# Sequence changes in a minibinder against a DUF4174 domain-containing protein

The target is a DUF4174 domain-containing protein from Alphaproteobacteria.

Target sequence: MRNLLKLSVLLTGSSLIMANTNSLLSLDKIINNFGWEKRIILLIADHEDTNLIDGVEAFFAESECQNKNRNLVLHKIVGDEITKYAMPKRYEGKRGVWLIGYDGDDKAYSRDLSLLNQLYDLIDAMPVRQNEMLRQASSCD

Starting binder sequence: QSLFKILIEVLKELLKAFSSKRKKKYKKMIHFAIKLLKKASSDSSSKEEQKKAYKKAKKEFKKKVKNSSSSDKSDLILFFLYLI

This is the structural model for those sequences.
């Protein structure tokens, strides 16, 4: 009880700091942190868009080797999480799936799952990706 | 090796693979991109410095493209955007 109350007071203070408008997550900073090592699939969706969310999650669960081979990571922003971000103008009010390249720039976007159907063709057409494939040992399948 | 070395190699290989018409169309801009990438590589050592130097090189390339003829602008911007 006493330790939980002290923790609650400290966490309440921390929660107030987290609720501070200056404590919003920077999506641009998160994208930059992955830069030059990872390509990003960014999902921004409402809670109700379960087909989109489930489809993206299944894609990463079912294609783990192919995605790792291309240095793909998934970043999801779903439902109430959207309000926790300082959204760049390019994403403001938008929902769907983006491919973000090594340089942090958007390479593709779809509101639905159709980007995922074209994803490997898009990535594999990039000259840097073609050079990567020449240098990689085959490890999928 | 650094991503700059790979990008420069890719650009040189593209020039070698181009037909005479395509070489004539893109040669000047690809050589400019290579020059910018070589400078960025020499001016940076850490991963954070390399990311900043690449962003600067990309911005300078986009400026050069905007000052060129309008028929070439979208092709060259898309080309540089899709390198990585």
């Amino acid at each position: 009880m006493r330790n939980l109350l002290k923790l609650s007071v400290l966490l309440t203070g921390s929660s107030l700091i987290m609720a501070n408008t200056n404590s919003l997550l920077s999506l641009d900073k998160i994208i930059n942190n992955f830069g030059w090592e990872k390509r990003i699939i960014l999902l921004i969706a409402d809670h109700e868009d379960t087909n989109l969310i489930d489809g993206v999650e299944a894609f990463f669960a079912e294609s783990e080797c192919q995605n790792k081979n291309r240095n793909l990571v998934l970043h999801k922003i779903v439902g109430d999480e959207i309000t926790k971000y300082a959204m760049p103008k390019r994403y403001e009010g938008k929902r769907g799936v983006w491919l973000i390249g090594y340089d942090g720039d958007d390479k593709a976007y779809s509101r639905d799952l159709s980007l995922l159907n074209q994803l490997y063709d898009l990535i594999d057409a990039m000259p840097v990706r073609q050079n990567e494939m020449l240098r990689q040992a085959s490890s999928c399948d | 090796q650094s991503l700059f070395k790979i990008l420069i190699e890719v650009l040189k290989e593209l020039l070698k693979a181009f037909s005479s018409k395509r070489k004539k169309k893109y040669k000047k801009m690809i050589h400019f991109a290579i020059k910018l990438l070589k400078k960025a590589s020499s001016d940076s050592s850490s991963k954070e410095e390399q990311k900043k130097a690449y962003k600067k090189a990309k911005k300078e390339f986009k400026k050069k493209v905007k000052n060129s003829s309008s028929s070439d602008k979208s092709d060259l911007i898309l080309f540089f955007l899709y390198l990585i």

All structures and binding effects described here are computational predictions, not measurements.

## 1. Positions 10, 83 and 84

The first mutant changes the binder's V to D at position 10, L to F at position 83 and I to Y at position 84. In the starting design, V10 in helix 1 and L83 in the terminal loop rest on target P127, while I84 contacts target Y102, D103 and V128. L83 and I84 also form backbone hydrogen bonds with V128 and Y102, respectively.

The combination is predicted to destabilize the complex greatly, so the starting design remains the parent, the best design so far. The mutant cannot be placed reliably on the target. A charge in a nonpolar patch or crowding by two new rings could be responsible.

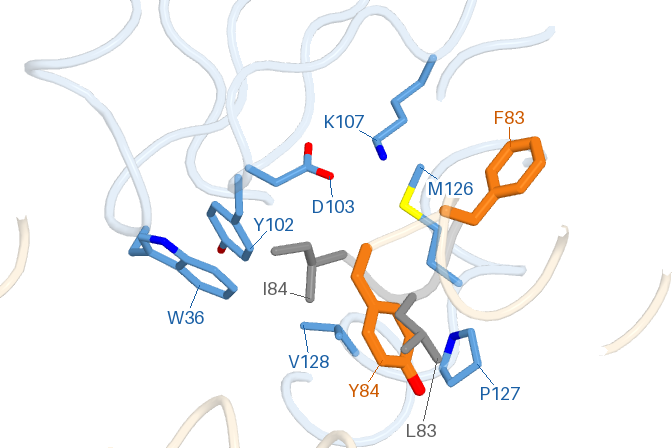
I to Y at position 84 and L to F at position 83 near target Y102, P127 and V128, with old side chains gray, new ones orange and target residues blue. Each close-up shows one of several predicted models, with close polar atoms joined by dashes; the text follows the consensus of the predictions, so the two can differ.

## 2. Positions 51 and 54

Binder helix 3 receives K to E at position 51 and Y to H at position 54. K51 hydrogen-bonds to the backbone of target N32 and lies against G35 and W36; Y54 contacts target W36 and D103.

A large destabilization is predicted, and both changes are dropped. No dependable binding geometry emerges. Glutamate may be repelled by the nearby acidic target loop, and histidine may cover W36 less well.

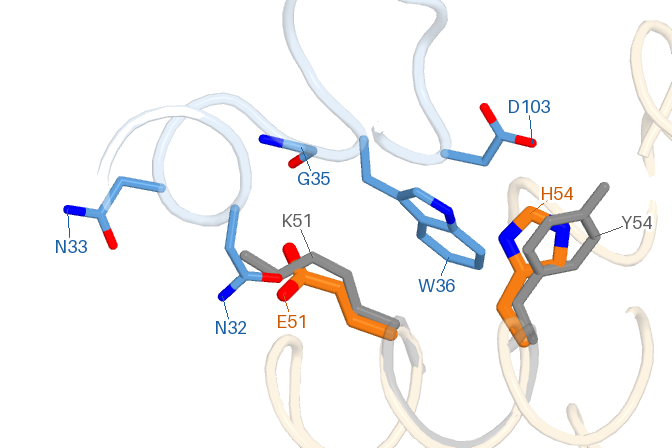
K to E at position 51 and Y to H at position 54, overlaid on the parent's pose beside target N32, W36 and D103.

## 3. Positions 4 and 82

This mutant carries F to Y at position 4 in helix 1 and Y to F at position 82 in helix 4. F4 touches target W36, while Y82 lies along target K107 and hydrogen-bonds to its backbone.

Predicted stability is essentially unchanged, and the parent stays. Y4 keeps the W36 contact. F82 loses the hydrogen bond but touches target L122 and M126 as well as K107, possibly an even trade.

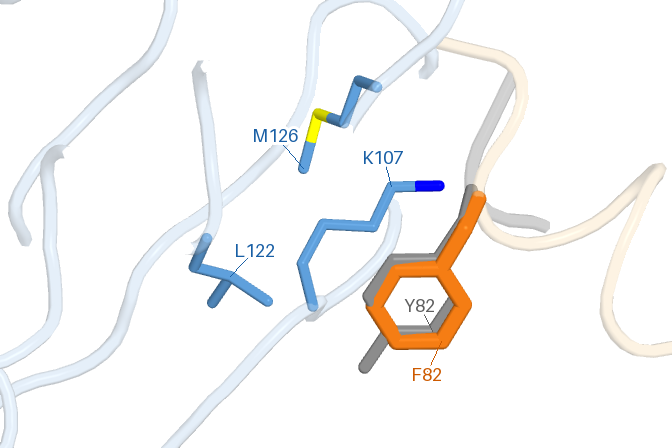
Y to F at position 82, with target K107, L122 and M126.

## 4. Position 1

The only change is Q to P at position 1, where the binder's glutamine makes no persistent target contact.

The complex is predicted to be about as stable as before, so the change is not kept. P1 grazes target R135, probably too lightly to matter.

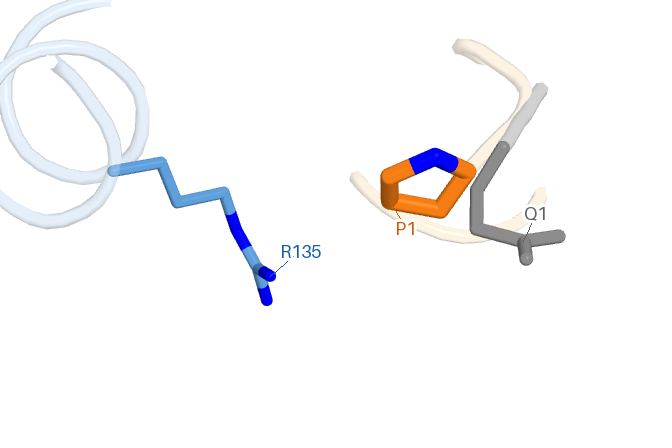
Q to P at position 1, with target R135.

## 5. Positions 55 and 67

Helix 3 takes K to R at position 55 and N to K at position 67. K55 only brushes target N32 and D103, and N67 has no lasting contact.

The pair is predicted to stabilize the complex, and this mutant becomes the parent. R55 only just reaches N32 and K67 makes no lasting contact, so the contacts do not explain the gain.

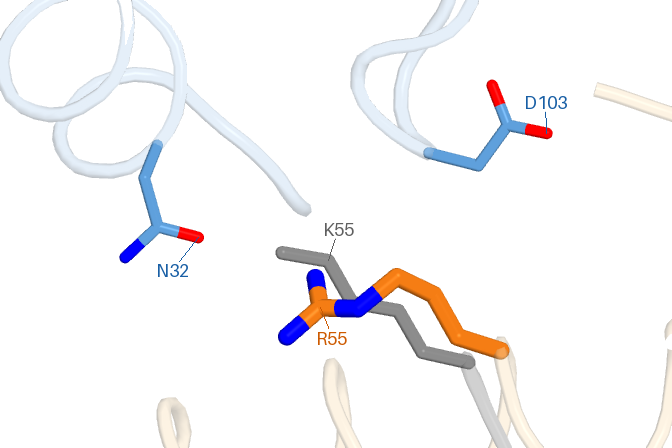
K to R at position 55, with target N32 and D103.

## 6. Position 51

The change is K to Y at position 51 in helix 3. The lysine lies against target G35 and W36 and donates a hydrogen bond to the N32 backbone.

Tyrosine is predicted to stabilize the complex greatly and is carried forward. It hydrogen-bonds to target N32 and contacts N32, G35, W36, D103 and G104. The ring probably helps by bridging two target loops, where glycines leave room for a flat side chain to approach the backbone.

Binder R55 also gains a salt bridge to target D105 and a hydrogen bond to the D103 backbone, and binder I6 reaches target V128. Binder L14 and E48 lose their contacts with target P127 and N32, respectively.

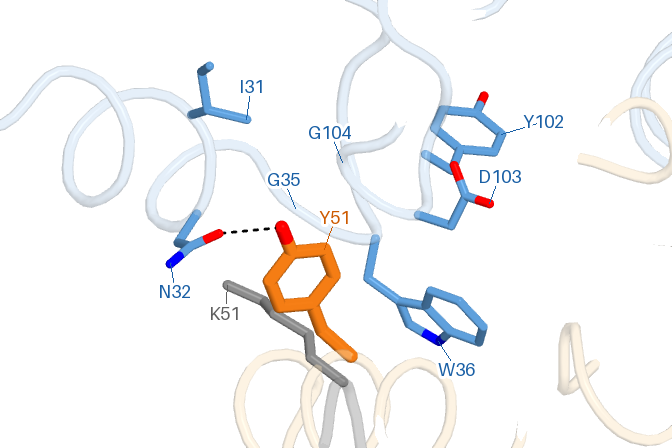
K to Y at position 51, with target N32, G35, W36, D103 and G104.

## 7. Positions 4 and 83

The mutant combines F to W at position 4 with L to W at position 83. F4 rests on target W36; L83 contacts target P127 and shares a backbone hydrogen bond with V128.

The prediction is a much less stable complex, and neither change is retained. W4 still touches W36, but W83 exchanges the leucine's contacts for target K107, M126 and a hydrogen bond to the L122 backbone. Binder L81 and Y82 lose their hydrogen bonds to K107. Despite some new contacts elsewhere, the bulky indole may displace the binder's tail, though W4 could also contribute.

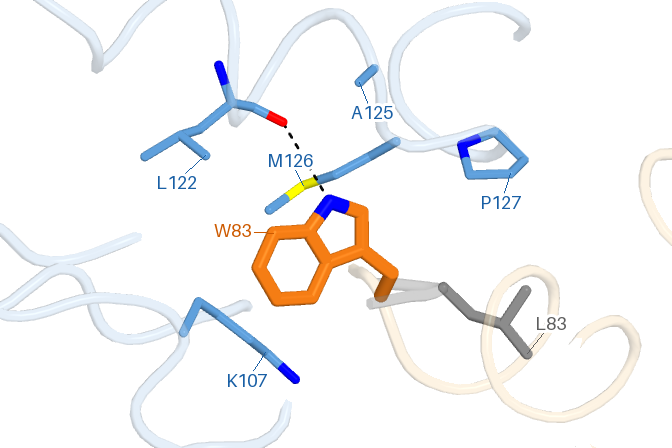
L to W at position 83, with target K107, L122, M126 and P127.

## 8. Positions 4 and 54

Here the changes are F to L at position 4 and Y to L at position 54. Both original rings contact target W36, and Y54 also meets target D103.

Together they are predicted to destabilize the complex severely, leaving the parent in place. Both leucines reach W36, but L54 misses D103. Binder Q50 loses its hydrogen bond to W36, and binder I6 and Y51 lose target V128 and G104, although Y51 gains a bond to the D103 backbone. A ring at position 54 may support this arrangement, but its effect is not isolated.

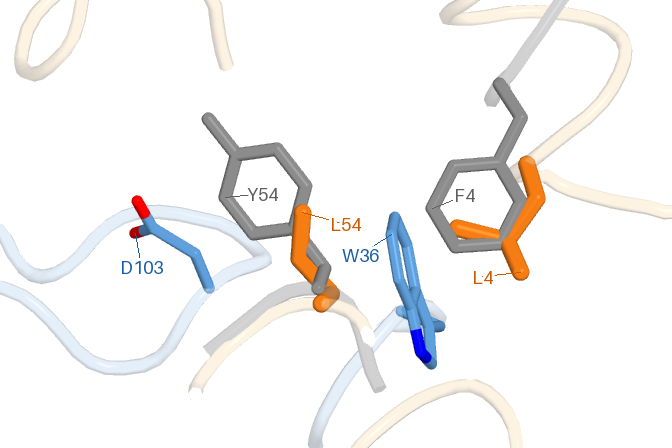
Y to L at position 54 and F to L at position 4, with target W36 and D103.

## 9. Positions 1 and 81

Q to P at position 1 returns alongside L to E at position 81 in helix 4. Q1 skims target R135, while L81 touches target K107 and hydrogen-bonds to it through the binder backbone.

A more stable complex is predicted, and both changes enter the parent. P1 rests against R135. E81 keeps the leucine's contacts and adds a salt bridge to K107, which also gains a hydrogen bond from the backbone of binder I84. The salt bridge plausibly outweighs repulsion from nearby target D103 and D105. Proline alone is neutral in mutant 4, which points toward E81, although that comparison uses an earlier parent.

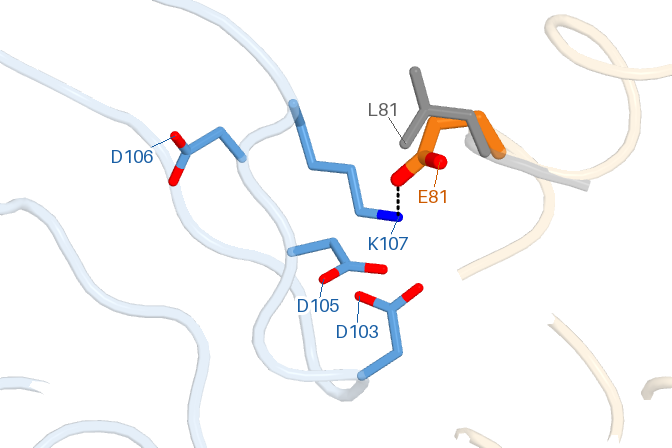
L to E at position 81, with target D103, D105, D106 and K107.

## 10. Positions 4, 10 and 60

This mutant has F to L at position 4, V to I at position 10 and E to D at position 60. F4 contacts target W36 and V10 contacts target P127; E60 in helix 3 has no regular target partner.

The set is predicted to stabilize the complex and is adopted. L4 retains W36, D60 stays out of contact, and I10 reaches both P127 and V128, while binder I6 loses V128. Isoleucine's extra carbon may fill this nonpolar patch better, though no change is tested alone. The tolerance of L4 suggests that position 54 drives the loss in mutant 8.

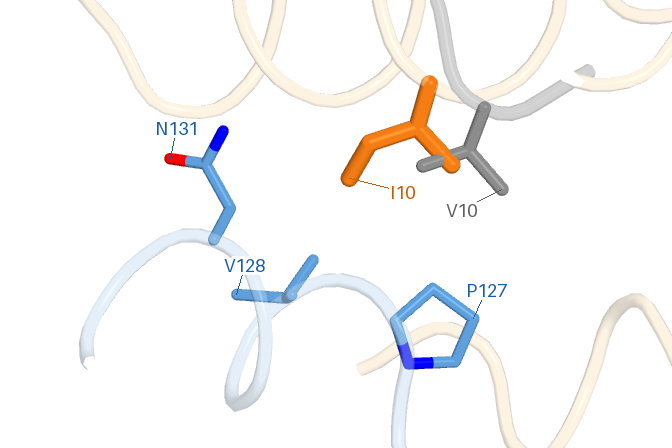
V to I at position 10, with target P127, V128 and N131.

## 11. Position 51

The single change is Y to N at position 51. The tyrosine hydrogen-bonds to target N32 and spans N32, G35, W36, D103 and G104.

Asparagine is predicted to destabilize the complex sharply and is discarded. It touches only W36 and D103 and lacks the hydrogen bond. A short polar side chain apparently cannot replace the ring's reach and surface.

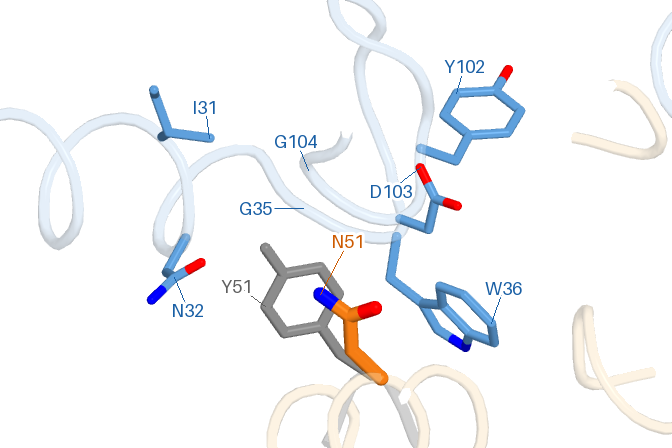
Y to N at position 51, with target N32, G35, W36, D103 and G104.

## 12. Positions 43 and 84

D to A at position 43 in helix 2 accompanies I to V at position 84. D43 makes no sustained target contact, whereas I84 sits among target W36, Y102, D103 and V128.

The predicted effect is neutral, and the parent is retained. A43 remains out of contact. V84 gives up W36 but keeps the other three and forms a backbone hydrogen bond with Y102, which may offset its smaller size.

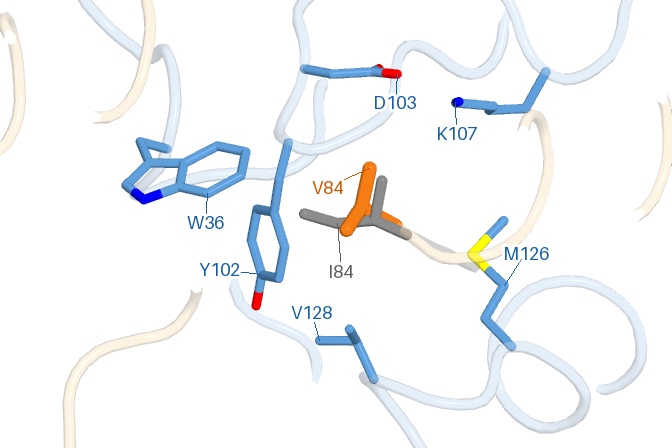
I to V at position 84, with target W36, Y102, D103 and V128.

## 13. Positions 3 and 4

Helix 1 receives L to I at position 3 and L to E at position 4. Both leucines contact target W36, and L3 also touches target Y102.

Predicted stability falls steeply, so neither change is kept. I3 has the same partners, and E4 both touches and hydrogen-bonds to W36. However, binder Q50 loses its hold on W36, and binder Y51 trades target G104 for a bond to the D103 backbone. Partly burying a carboxylate probably costs more than one hydrogen bond repays, though the branched I3 may share the blame.

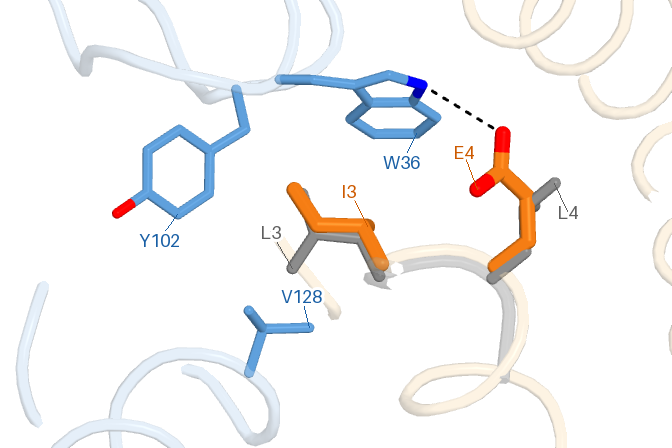
L to I at position 3 and L to E at position 4, with target W36, Y102 and V128.

## 14. Position 84

I to V at position 84 is now made alone, shortening the residue that contacts target W36, Y102, D103 and V128.

No appreciable shift in stability is predicted, and I84 stays. V84 again loses W36 and bonds to the Y102 backbone. Binder L3 gains target V128 and binder L7 gains W36, so neighboring leucines may compensate for the missing carbon.

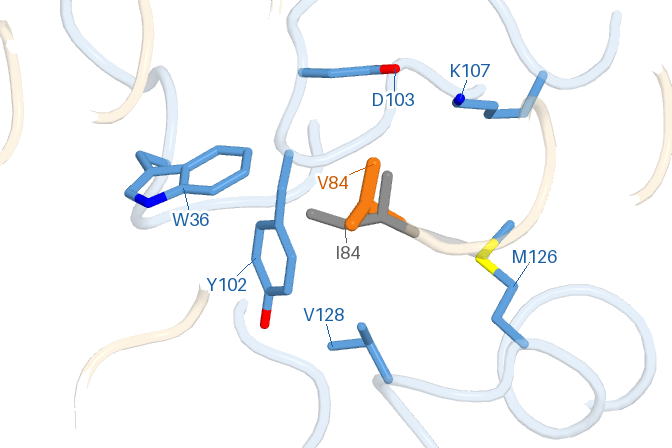
I to V at position 84 as a lone change, with target W36, Y102, D103 and V128.

## 15. Positions 10 and 54

The mutant pairs I to E at position 10 with Y to F at position 54. I10 covers target P127 and V128, and Y54 lies against target W36 and D103.

These changes are predicted to destabilize the complex and are set aside. F54 preserves both contacts, while E10 keeps only P127. The likelier cause is glutamate, which brings a charge to a nonpolar surface.

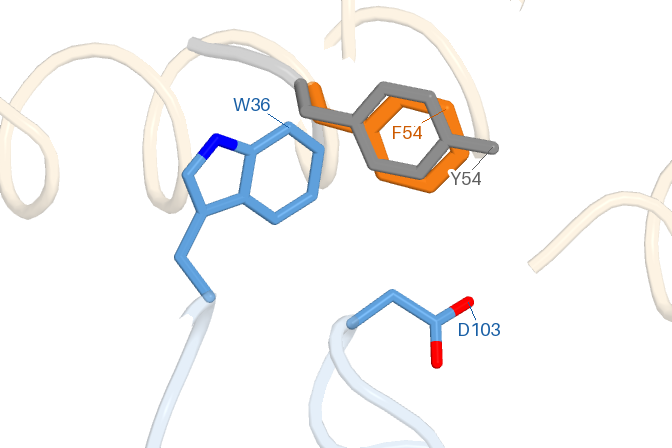
Y to F at position 54, with target W36 and D103.

## 16. Positions 17, 22 and 54

Y to F at position 54 recurs with A to Q at position 17 in helix 1 and R to G at position 22 in a loop. Of the original residues, only Y54 consistently touches the target, at W36 and D103.

The mutant roughly matches the parent in predicted stability and does not replace it. Q17 and G22 remain off the interface, and F54 holds both contacts. The hydroxyl at position 54 thus appears dispensable, further implicating E10 in mutant 15.

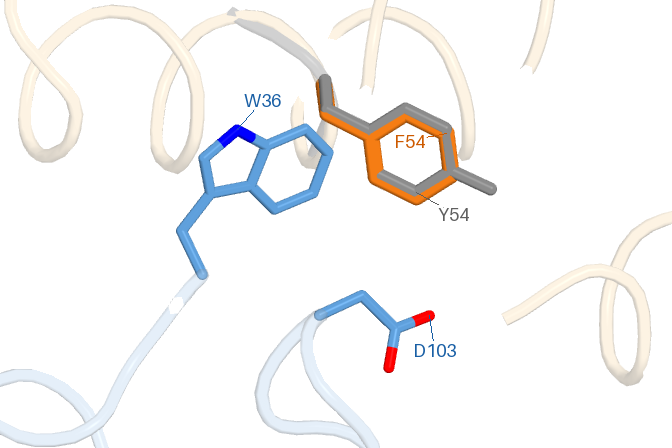
Y to F at position 54 in this mutant, beside target W36 and D103.

## 17. Positions 9 and 84

E to Q at position 9 in helix 1 is combined with I to V at position 84. In the parent, E9 has only a glancing contact with target R135, and I84 meets target W36, Y102, D103 and V128.

The changes are predicted to leave stability much the same, and the parent stands. Q9 has no persistent contact, and V84, L3 and L7 behave as in mutant 14. Although E9 forms a salt bridge with R135 in the starting design, its charge seems to matter little here.

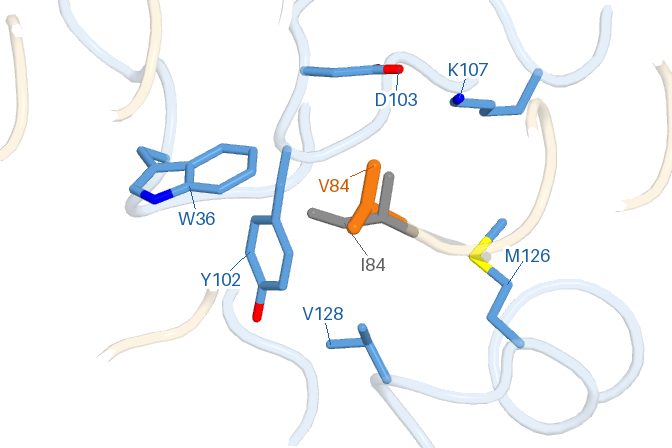
I to V at position 84 in this mutant, beside target W36, Y102, D103 and V128.

## The final design and what the predictions favor

The best design is mutant 10, predicted to form a far more stable complex than the starting design, with a confidently modelled interface. It accumulates R55 and K67 from mutant 5, Y51 from mutant 6, P1 and E81 from mutant 9, and its own L4, I10 and D60.

Final binder sequence: PSLLKILIEILKELLKAFSSKRKKKYKKMIHFAIKLLKKASSDSSSKEEQYKAYRKAKKDFKKKVKKSSSSDKSDLILFFEYLI

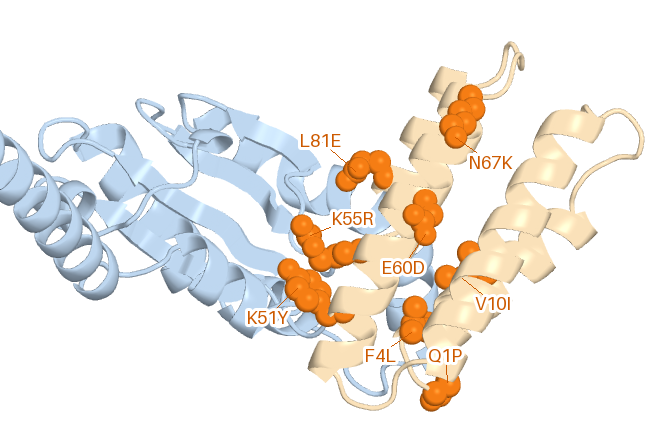
The final complex, with the target pale blue, the binder pale orange and side chains that differ from the start as orange spheres.

The predictions favor a binder that surrounds target W36 and bridges to the loop bearing D103 and G104. Tyrosine at binder position 51 has the clearest support, far outperforming lysine and asparagine. Position 54 appears to need a ring, either tyrosine or phenylalanine. Nonpolar residues suit positions 3 and 4 against W36, and positions 7, 10 and 83 against target P127 and V128. Position 84 accepts isoleucine or valine, and position 82 tyrosine or phenylalanine.

Around this core, the favored design pairs opposite charges: binder K47 with target E37, binder R55 and K58 with the target's D103 and D105 loop, and binder E81 with target K107. Though the evidence comes from combined changes, the predictions argue against acidic residues at positions 4, 10 and 51, leucine or histidine at position 54, and bulky aromatics at positions 83 and 84.